Designing a nanobody against an Hpt domain from Bermanella

A surface that mixes hydrocarbon with charge poses a chemical problem: a binder must cover the nonpolar side chains without stripping water from charged groups and leaving them unpaired. The site on this Bermanella Hpt domain protein was such a surface. Its helices presented Ile15, Met16, Leu23 and Ala60 among the acidic Asp19, Asp22 and Asp30, with Glu17 in a loop.

Target sequence: MSSIDQHQMSELKEIMEDDFQDLIDTYLRDTERKLSDIQQALDAGDSQKVGELAHSLKGASANICALPLSELCATLERQGKSNDLQSSPQILQSIQTEYQSVKTALNQL

Starting nanobody: QVQLQESGGGLVQPGGSLRLSCAASGTYFPIHFTGWYRQAPGKERELVASIIGRKFIKYAESVEGRFTISRDNVKNTLYLQMNSLKPEDTAMYYCRDDFWDSWGQGTQVTVSS

Modelled complex:
């Protein structure tokens, strides 16, 4: 599965018209800040905050047609809500790797 | 983090009008994916009106022709003009930012004689 669904992205681009680049720029900026916040919450063992931040990133990533990233965020959200962070560092690493793929794809649009 | 604050609710007689506002504060309010929802007592939260980008506006059938959604990109504010209000419009009204899945606290609209 590609990092960005190109068909859905083309539809989003048509819907957004002149606002499309602002949406992309906003997503990239917010996501990088959110990933830093997730790392900090994980380092602090704050499972509720991990879940809340992951939930937010899951929704935003789905909205930008980044479904693999959204699915990884859903996994982290479940771990935070379950108060079970044992594998959360590994999931966050996968999220960061997938995000770089998404960022590259969005910058090529 | 975006924070959403609704205002403009209140008590009004049938046939009256209200204008709801949703002001965003903080950073990163992607007004391109926003809407108004409502929840009447004992019912599930339902979509009232949504706006996607500049052109795609949808209304619930029950409010079409009476309610108008709009936005002010300079003030970073979403509006809902509600005209010809009916008792069945009584509900808590919320704005929502779909980008980060954020909800406001809600503003009560009560339509009663």
């Amino acid at each position: 599965m590609s990092s960005i669904d190109q068909h859905q992205m083309s539809e989003l681009k048509e819907i957004m018209e002149d606002d499309f680049q602002d949406l992309i720029d906003t997503y990239l900026r917010d996501t990088e800040r959110k990933l830093s916040d997730i790392q900090q919450a994980l380092d602090a063992g704050d499972s509720q905050k991990v879940g809340e931040l992951a939930h937010s990133l899951k929704g935003a990533s789905a909205n930008i047609c980044a479904l693999p990233l959204s699915e990884l965020c859903a996994t982290l959200e479940r771990q935070g809500k379950s108060n079970d962070l044992q594998s959360s560092p590994q999931i966050l690493q996968s999220i960061q790797t997938e995000y770089q793929s998404v960022k590259t794809a969005l910058n090529q649009l | 983090q975006v924070q959403l604050q609704e205002s403009g609710g209140g008590l009004v007689q049938p046939g009256g009008s209200l204008r709801l506002s949703c002001a965003a504060s903080g950073t990163y309010f992607p007004i391109h994916f926003t809407g108004w929802y409502r929840q009447a007592p004992g019912k599930e939260r339902e979509l009232v009106a949504s706006i996607i980008g500049r052109k795609f506006i949808k209304y619930a059938e029950s409010v079409e022709g009476r309610f108008t959604i709009s936005r002010d990109n300079v003030k970073n504010t979403l509006y809902l003009q509600m005209n010809s209000l009916k008792p069945e419009d009584t509900a808590m009204y919320y704005c929502r930012d779909d980008f980060w899945d954020s909800w406001g606290q809600g503003t009560q609209v009560t339509v009663s004689s």

All structures and changes in binding were computed predictions, not measurements. Numbering runs sequentially along each chain and follows no antibody scheme.

At the start, CDR1 placed His32 against target Met16 and Asp19, and Phe33 against Leu12 and Met16. In CDR2, Arg54 and Lys55 formed salt bridges with target Asp19 and Glu17, while Phe56 touched Ile15. CDR3 used Phe99, Trp100 and Asp101 to span the target from Leu23 to His55 and Ala60. Each variant was built on the best design so far, called the reference, and compared with it.

1. T27I+F29Y+H32W+R54P improved the modelled interface. Trp32 kept histidine's contacts with target Met16 and Asp19, including the hydrogen bond, and its larger ring also reached Asp22, Leu23 and Thr26. Tyr29 found target Thr26, while Ile27 made no lasting contact. Pro54 gave up the salt bridge to target Asp19 and lay against Met16 and Glu17. Broader packing plausibly outweighed the lost ion pair, though no single change could be credited. This variant became the reference.

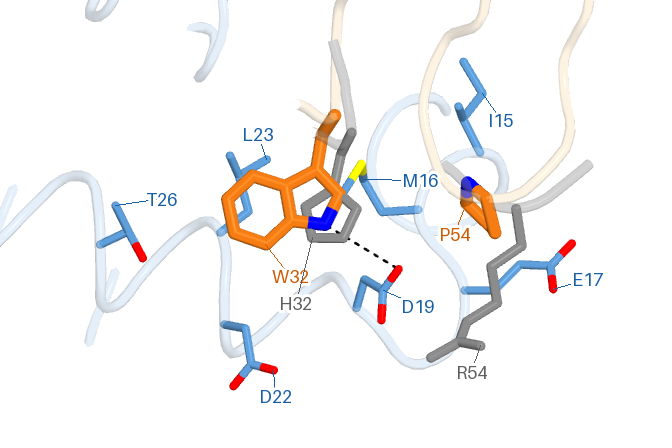
H32W and R54P near target Met16, Glu17, Asp19 and Leu23, with old side chains gray, new ones orange and target residues blue. Throughout, dashed lines are the polar contacts of just the one model drawn; the text follows the consensus of the predictions, so the two can differ.

2. With F33L+F99N, predicted affinity fell sharply. Phe33 had covered target Leu12, Met16 and Leu23, and Phe99 had rested on Leu23, Tyr27, Ala60, Asn63 and Ile64. The variant could not be placed reliably on the target. Shrinking one side chain and making the other polar probably left this largely nonpolar patch poorly covered.

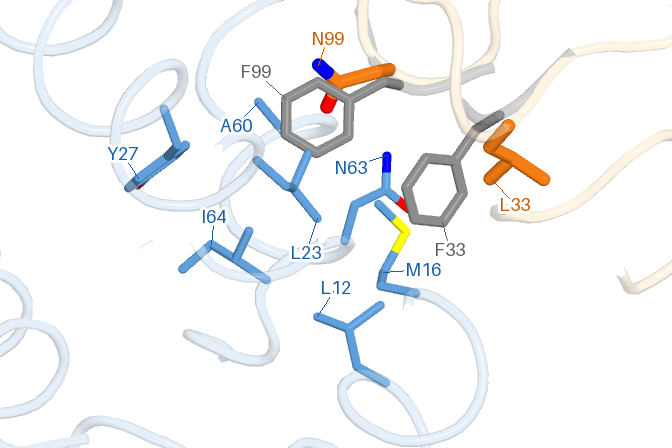
F99N and F33L, overlaid on the reference pose, with target Leu12, Met16, Leu23, Tyr27 and Ala60.

3. I52S+G53S+F56Y+D101E was predicted to be harmful. Ile52 and Gly53 had only grazed the target near Ile15, Phe56 had no persistent partner, and Asp101 had hydrogen-bonded to target His55. The longer glutamate may have misplaced that bond, but with no dependable model of the complex, the cause remained open.

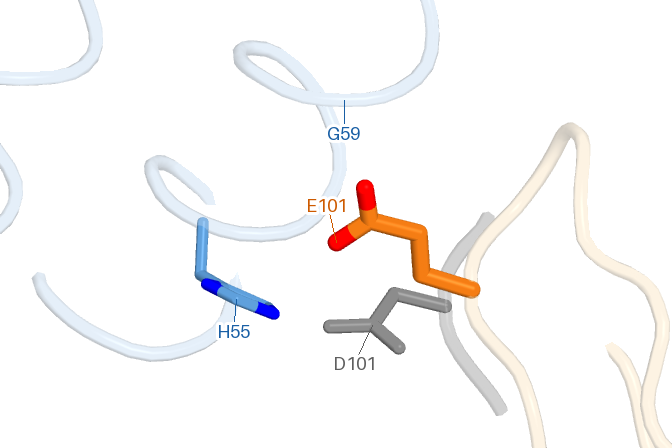
D101E beside target His55 and Gly59.

4. Predicted binding was greatly reduced by P54L+F56I. Pro54 had sat against target Met16 and Glu17, whereas Phe56 had no stable contact to lose. The variant's placement was uncertain. Proline restricts the backbone, so replacing it may have altered the shape of CDR2, although the isoleucine could also have been responsible.

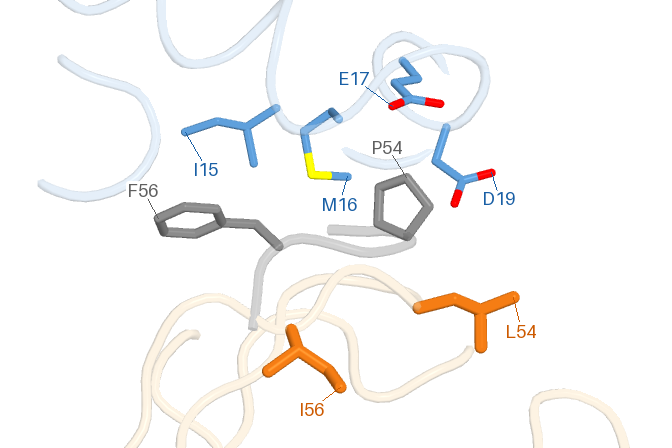
P54L and F56I, overlaid on the reference pose, with target Ile15, Met16, Glu17 and Asp19.

5. The single change Y29L made the modelled interface deteriorate. Tyr29 had leaned on target Thr26, and the leucine variant gave no trustworthy binding arrangement. A shorter, purely nonpolar side chain may have suited this polar edge of the site less well.

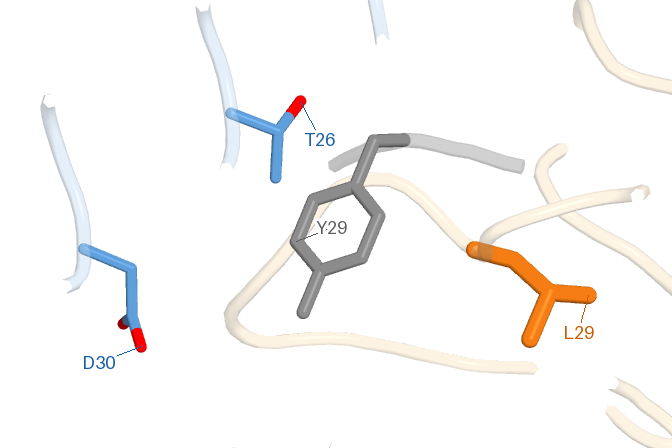
Y29L near target Thr26 and Asp30.

6. For Y28R+F33H+K55R+F99Y, predicted affinity dropped steeply, and no reliable placement emerged. Arg28 put a positive charge where tyrosine had brushed target Arg29, and Arg55 replaced the lysine paired with target Glu17. His33 and Tyr99 retained rings but brought polar atoms to positions that had faced target Leu23 and its nonpolar neighbours. The cost of burying those atoms was one plausible explanation.

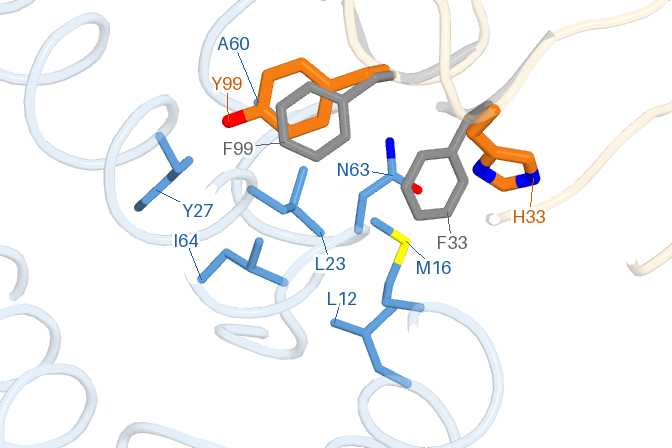
F99Y and F33H, overlaid on the reference pose, with target Met16, Leu23, Tyr27, Ala60 and Ile64.

7. Y29K+F56Y left predicted binding essentially unchanged. Lys29 lost the contact with target Thr26 and only skimmed Asp22, while Tyr56 gained packing against Ile15. Elsewhere, binder Lys55 settled against target Glu17, but Phe33 left target Leu12 and Trp100 left target Ser56. Gains and losses may have cancelled, and the reference was retained.

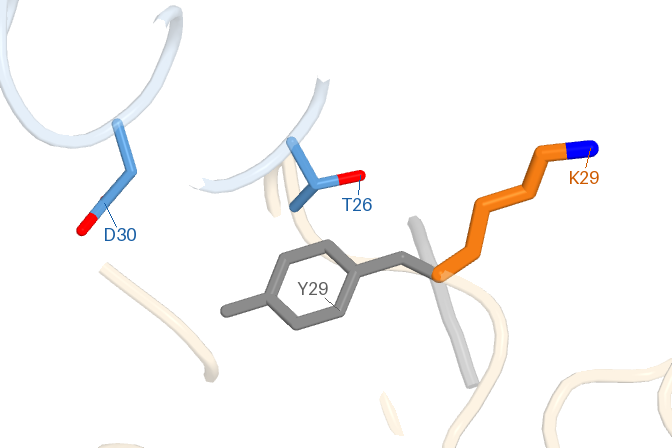
Y29K near target Thr26 and Asp30.

8. With F56R alone, the modelled interface improved greatly. Arg56 packed against target Ile15, where phenylalanine had made no consistent contact. Binder Lys55 gained packing on target Glu17 as Pro54 lost it, and Trp100 gained a backbone hydrogen bond with target Ser56. Tyrosine had also reached Ile15, so that contact alone hardly explained the size of the gain. Arginine's positive charge may have suited the nearby target Glu14 and Glu17, although it formed no salt bridge. The change was carried into the reference.

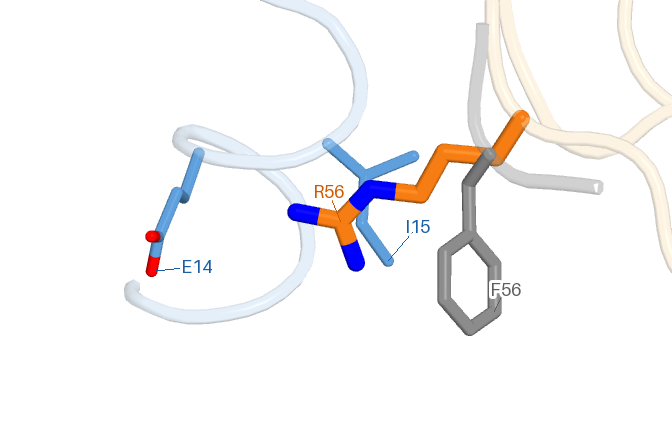
F56R beside target Glu14 and Ile15.

9. W32F+K55R+R56K+W100Y was predicted to be very harmful. Phe32, lacking tryptophan's ring NH, lost the hydrogen bond to target Asp19, along with packing on Asp22 and Thr26. Arg55 preserved the salt bridge to target Glu17, but Lys56 no longer held Ile15. Tyr100 hydrogen-bonded to target Asp30 while giving up Tyr27, Lys34 and Ser56. With contacts lost in all three loops, the blame could not be assigned to one change.

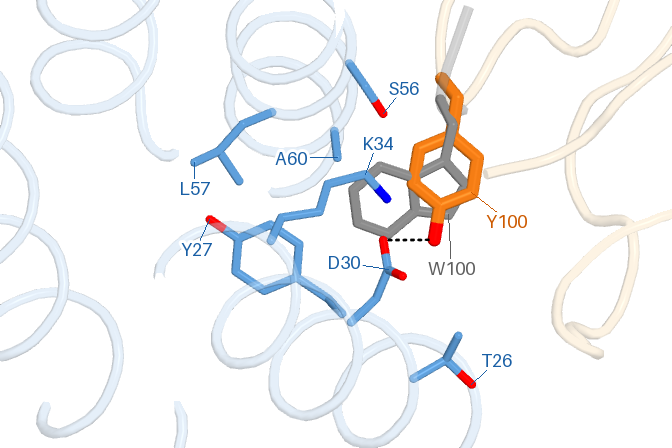
W100Y among target Tyr27, Asp30, Lys34, Ser56 and Ala60.

10. Predicted affinity fell with Y29N+D98E. In the current reference, Tyr29 packed on target Thr26 and Asp30 and hydrogen-bonded to the latter, whereas the shorter Asn29 scarcely reached Thr26. Glu98 kept the backbone hydrogen bond to target Asn63. Binder Trp32 also lost its bond to target Asp19 and its packing on Asp22, suggesting that CDR1 sat less securely.

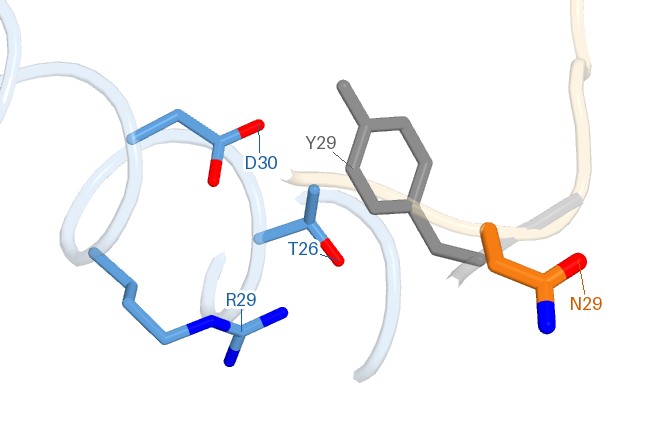
Y29N near target Thr26, Arg29 and Asp30.

11. Under Y29F+W32K, the modelled interface deteriorated severely. Phe29, without the hydroxyl, lost its hold on target Thr26 and Asp30. Lys32 formed a salt bridge with target Asp19 but abandoned Met16, Asp22, Leu23 and Thr26. Binder Phe33 also left target Leu23, and Phe99 lost its backbone bond to Ala60. The new ion pair apparently could not repay so much lost contact.

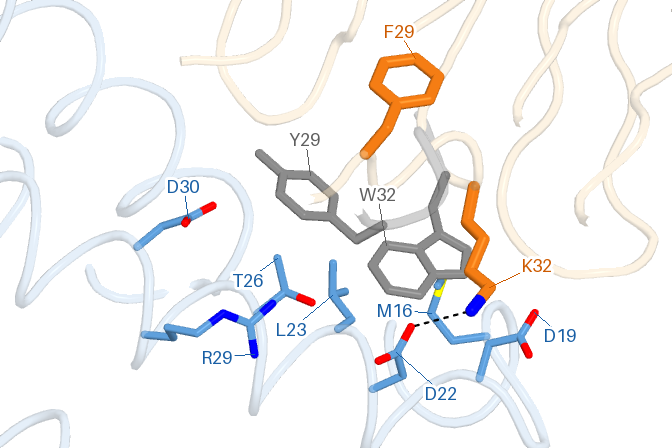
W32K and Y29F with target Met16, Asp19, Leu23, Thr26 and Asp30.

12. W100L on its own reduced predicted binding drastically. Trp100 had spread across target Tyr27, Asp30, Lys34, Ser56 and Ala60, and with leucine the binder had no well-defined placement. This partly polar patch seemed to need a broad ring with a polar group, and leucine offered neither.

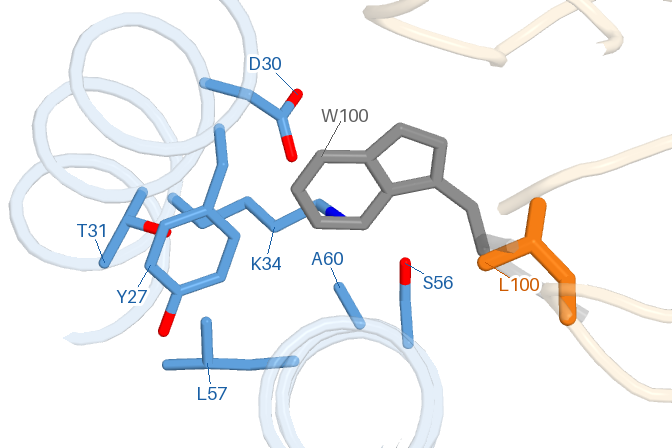
W100L among target Tyr27, Asp30, Lys34, Ser56 and Ala60.

13. Y28D+W100Y was predicted to be helpful. Asp28 turned a hydrogen bond and packing with target Arg29 into a salt bridge. Tyr100 released target Tyr27 and Lys34 but still covered Asp30, Ser56 and Ala60, and it hydrogen-bonded to Asp30 as binder Tyr29 ceased to. Binder Asp101 added a backbone bond to target His55. Both changes entered the reference, with their separate contributions unknown. W100Y had also been part of variant 9, which illustrated why a change should not be judged solely by the fate of its group.

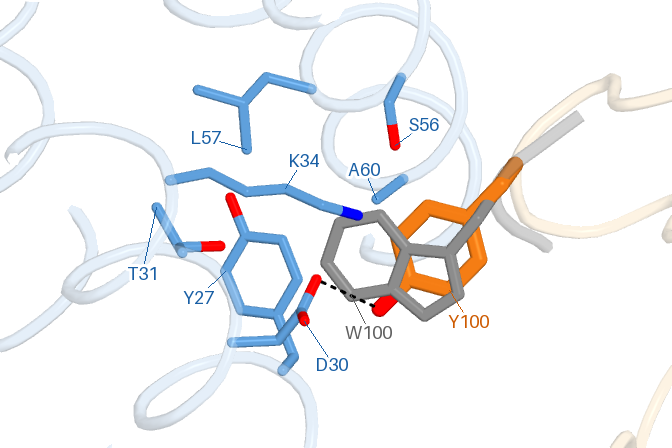
W100Y with target Tyr27, Asp30, Lys34, Ser56 and Ala60.

14. I27T+Y100L brought a large fall in predicted affinity. Neither residue at binder position 27 engaged the target steadily, but Leu100 lost all of tyrosine's lasting contacts. Binder Asp98 and Phe99 lost backbone bonds to target Asn63 and Ala60, respectively, and Asp28 came close to the like-charged target Asp30. Taken with variant 12, this pointed to the leucine as the likely cause.

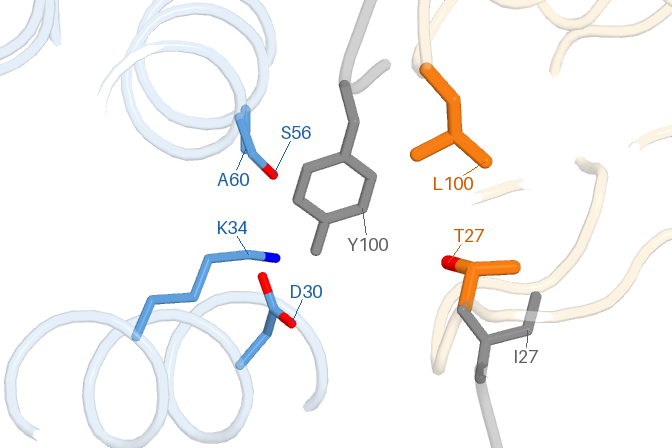
Y100L and I27T, with target Asp30, Lys34, Ser56 and Ala60.

15. The modelled interface deteriorated markedly with W32F+F33T+P54R+D98E. Phe32 kept its packing but could not hydrogen-bond to target Asp19. The small Thr33 lost target Leu12, Ile15 and Leu23 and hardly met Met16, while Glu98 lost the backbone bond to Asn63. Arg54 traded packing on target Met16 for salt bridges with Asp19 and Asp22, and Arg56 took over the Glu17 salt bridge from Lys55. As in variant 11, added ion pairs did not appear to compensate for an uncovered nonpolar patch.

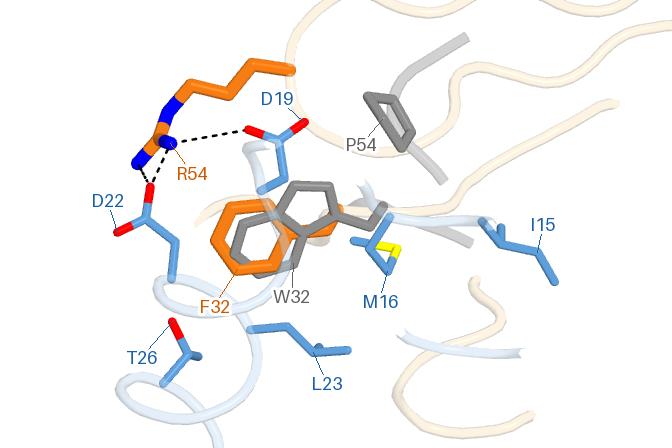
W32F and P54R near target Met16, Asp19, Asp22 and Leu23.

16. Predicted affinity rose with T34M+K55N. Asn55 replaced the salt bridge and packing at target Glu17 with a hydrogen bond, and Met34, like threonine before it, made no regular target contact. Binder Pro54 gained target Asp19, while Trp32 lost Thr26. These contacts did not explain the gain, which might have come from methionine supporting the loops from within. Both changes were adopted into the reference.

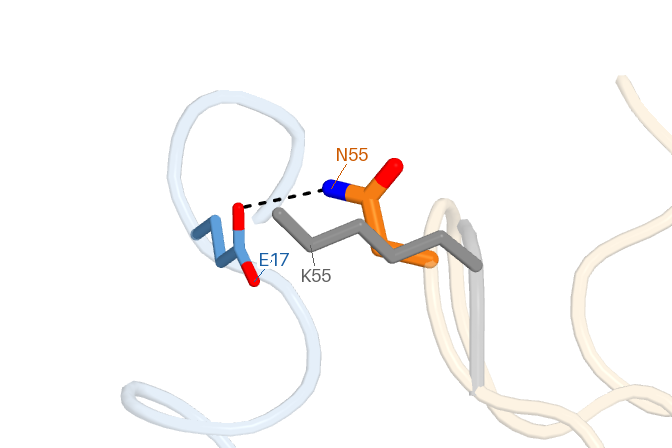
K55N beside target Glu17.

17. F99L reduced predicted binding. Leu99 kept the backbone hydrogen bonds to target Ala60 and Asn63 but lost phenylalanine's packing on Leu23 and Ala60, and binder Ile52 slipped off target Ile15. Since leucine is also hydrophobic, the ring's size and flat shape probably mattered.

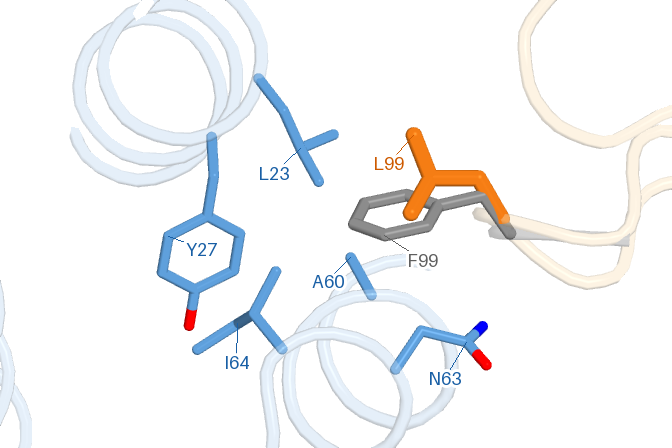
F99L among target Leu23, Tyr27, Ala60, Asn63 and Ile64.

The best design overall was variant 16, which carried T27I+Y28D+F29Y+H32W+T34M+R54P+K55N+F56R+W100Y. Its interface was modelled with confidence, and its predicted binding was greatly improved over the start.

Final nanobody: QVQLQESGGGLVQPGGSLRLSCAASGIDYPIWFMGWYRQAPGKERELVASIIGPNRIKYAESVEGRFTISRDNVKNTLYLQMNSLKPEDTAMYYCRDDFYDSWGQGTQVTVSS

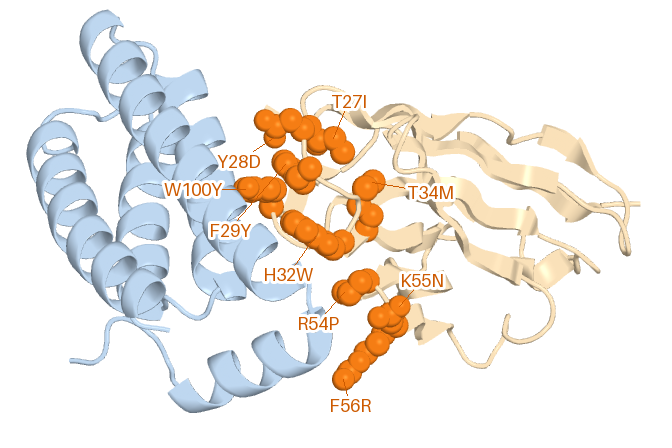
The final complex, with the target pale blue, the binder pale orange and side chains that differ from the start shown as orange spheres.

The predictions favored an aromatic centre on the binder. Trp32 and Phe33 covered target Met16 and Leu23, with the tryptophan also hydrogen-bonding to Asp19, and Phe99 covered Leu23 and Ala60. Position 100 called for a ring with a polar group, tyrosine or tryptophan, facing target Asp30. At position 56, arginine against target Ile15 gave the only large gain traceable to a single change.

Around this centre, the favored design placed Asp28 by target Arg29, Tyr29 on Thr26, Pro54 on Met16, Asn55 by Glu17 and Asp101 by His55, though most of these were tested only in combination. The predictions argued against leucine at binder positions 29, 99 and 100, against making the rings at 33 and 99 smaller or more polar, and against giving up aromatic packing for extra salt bridges.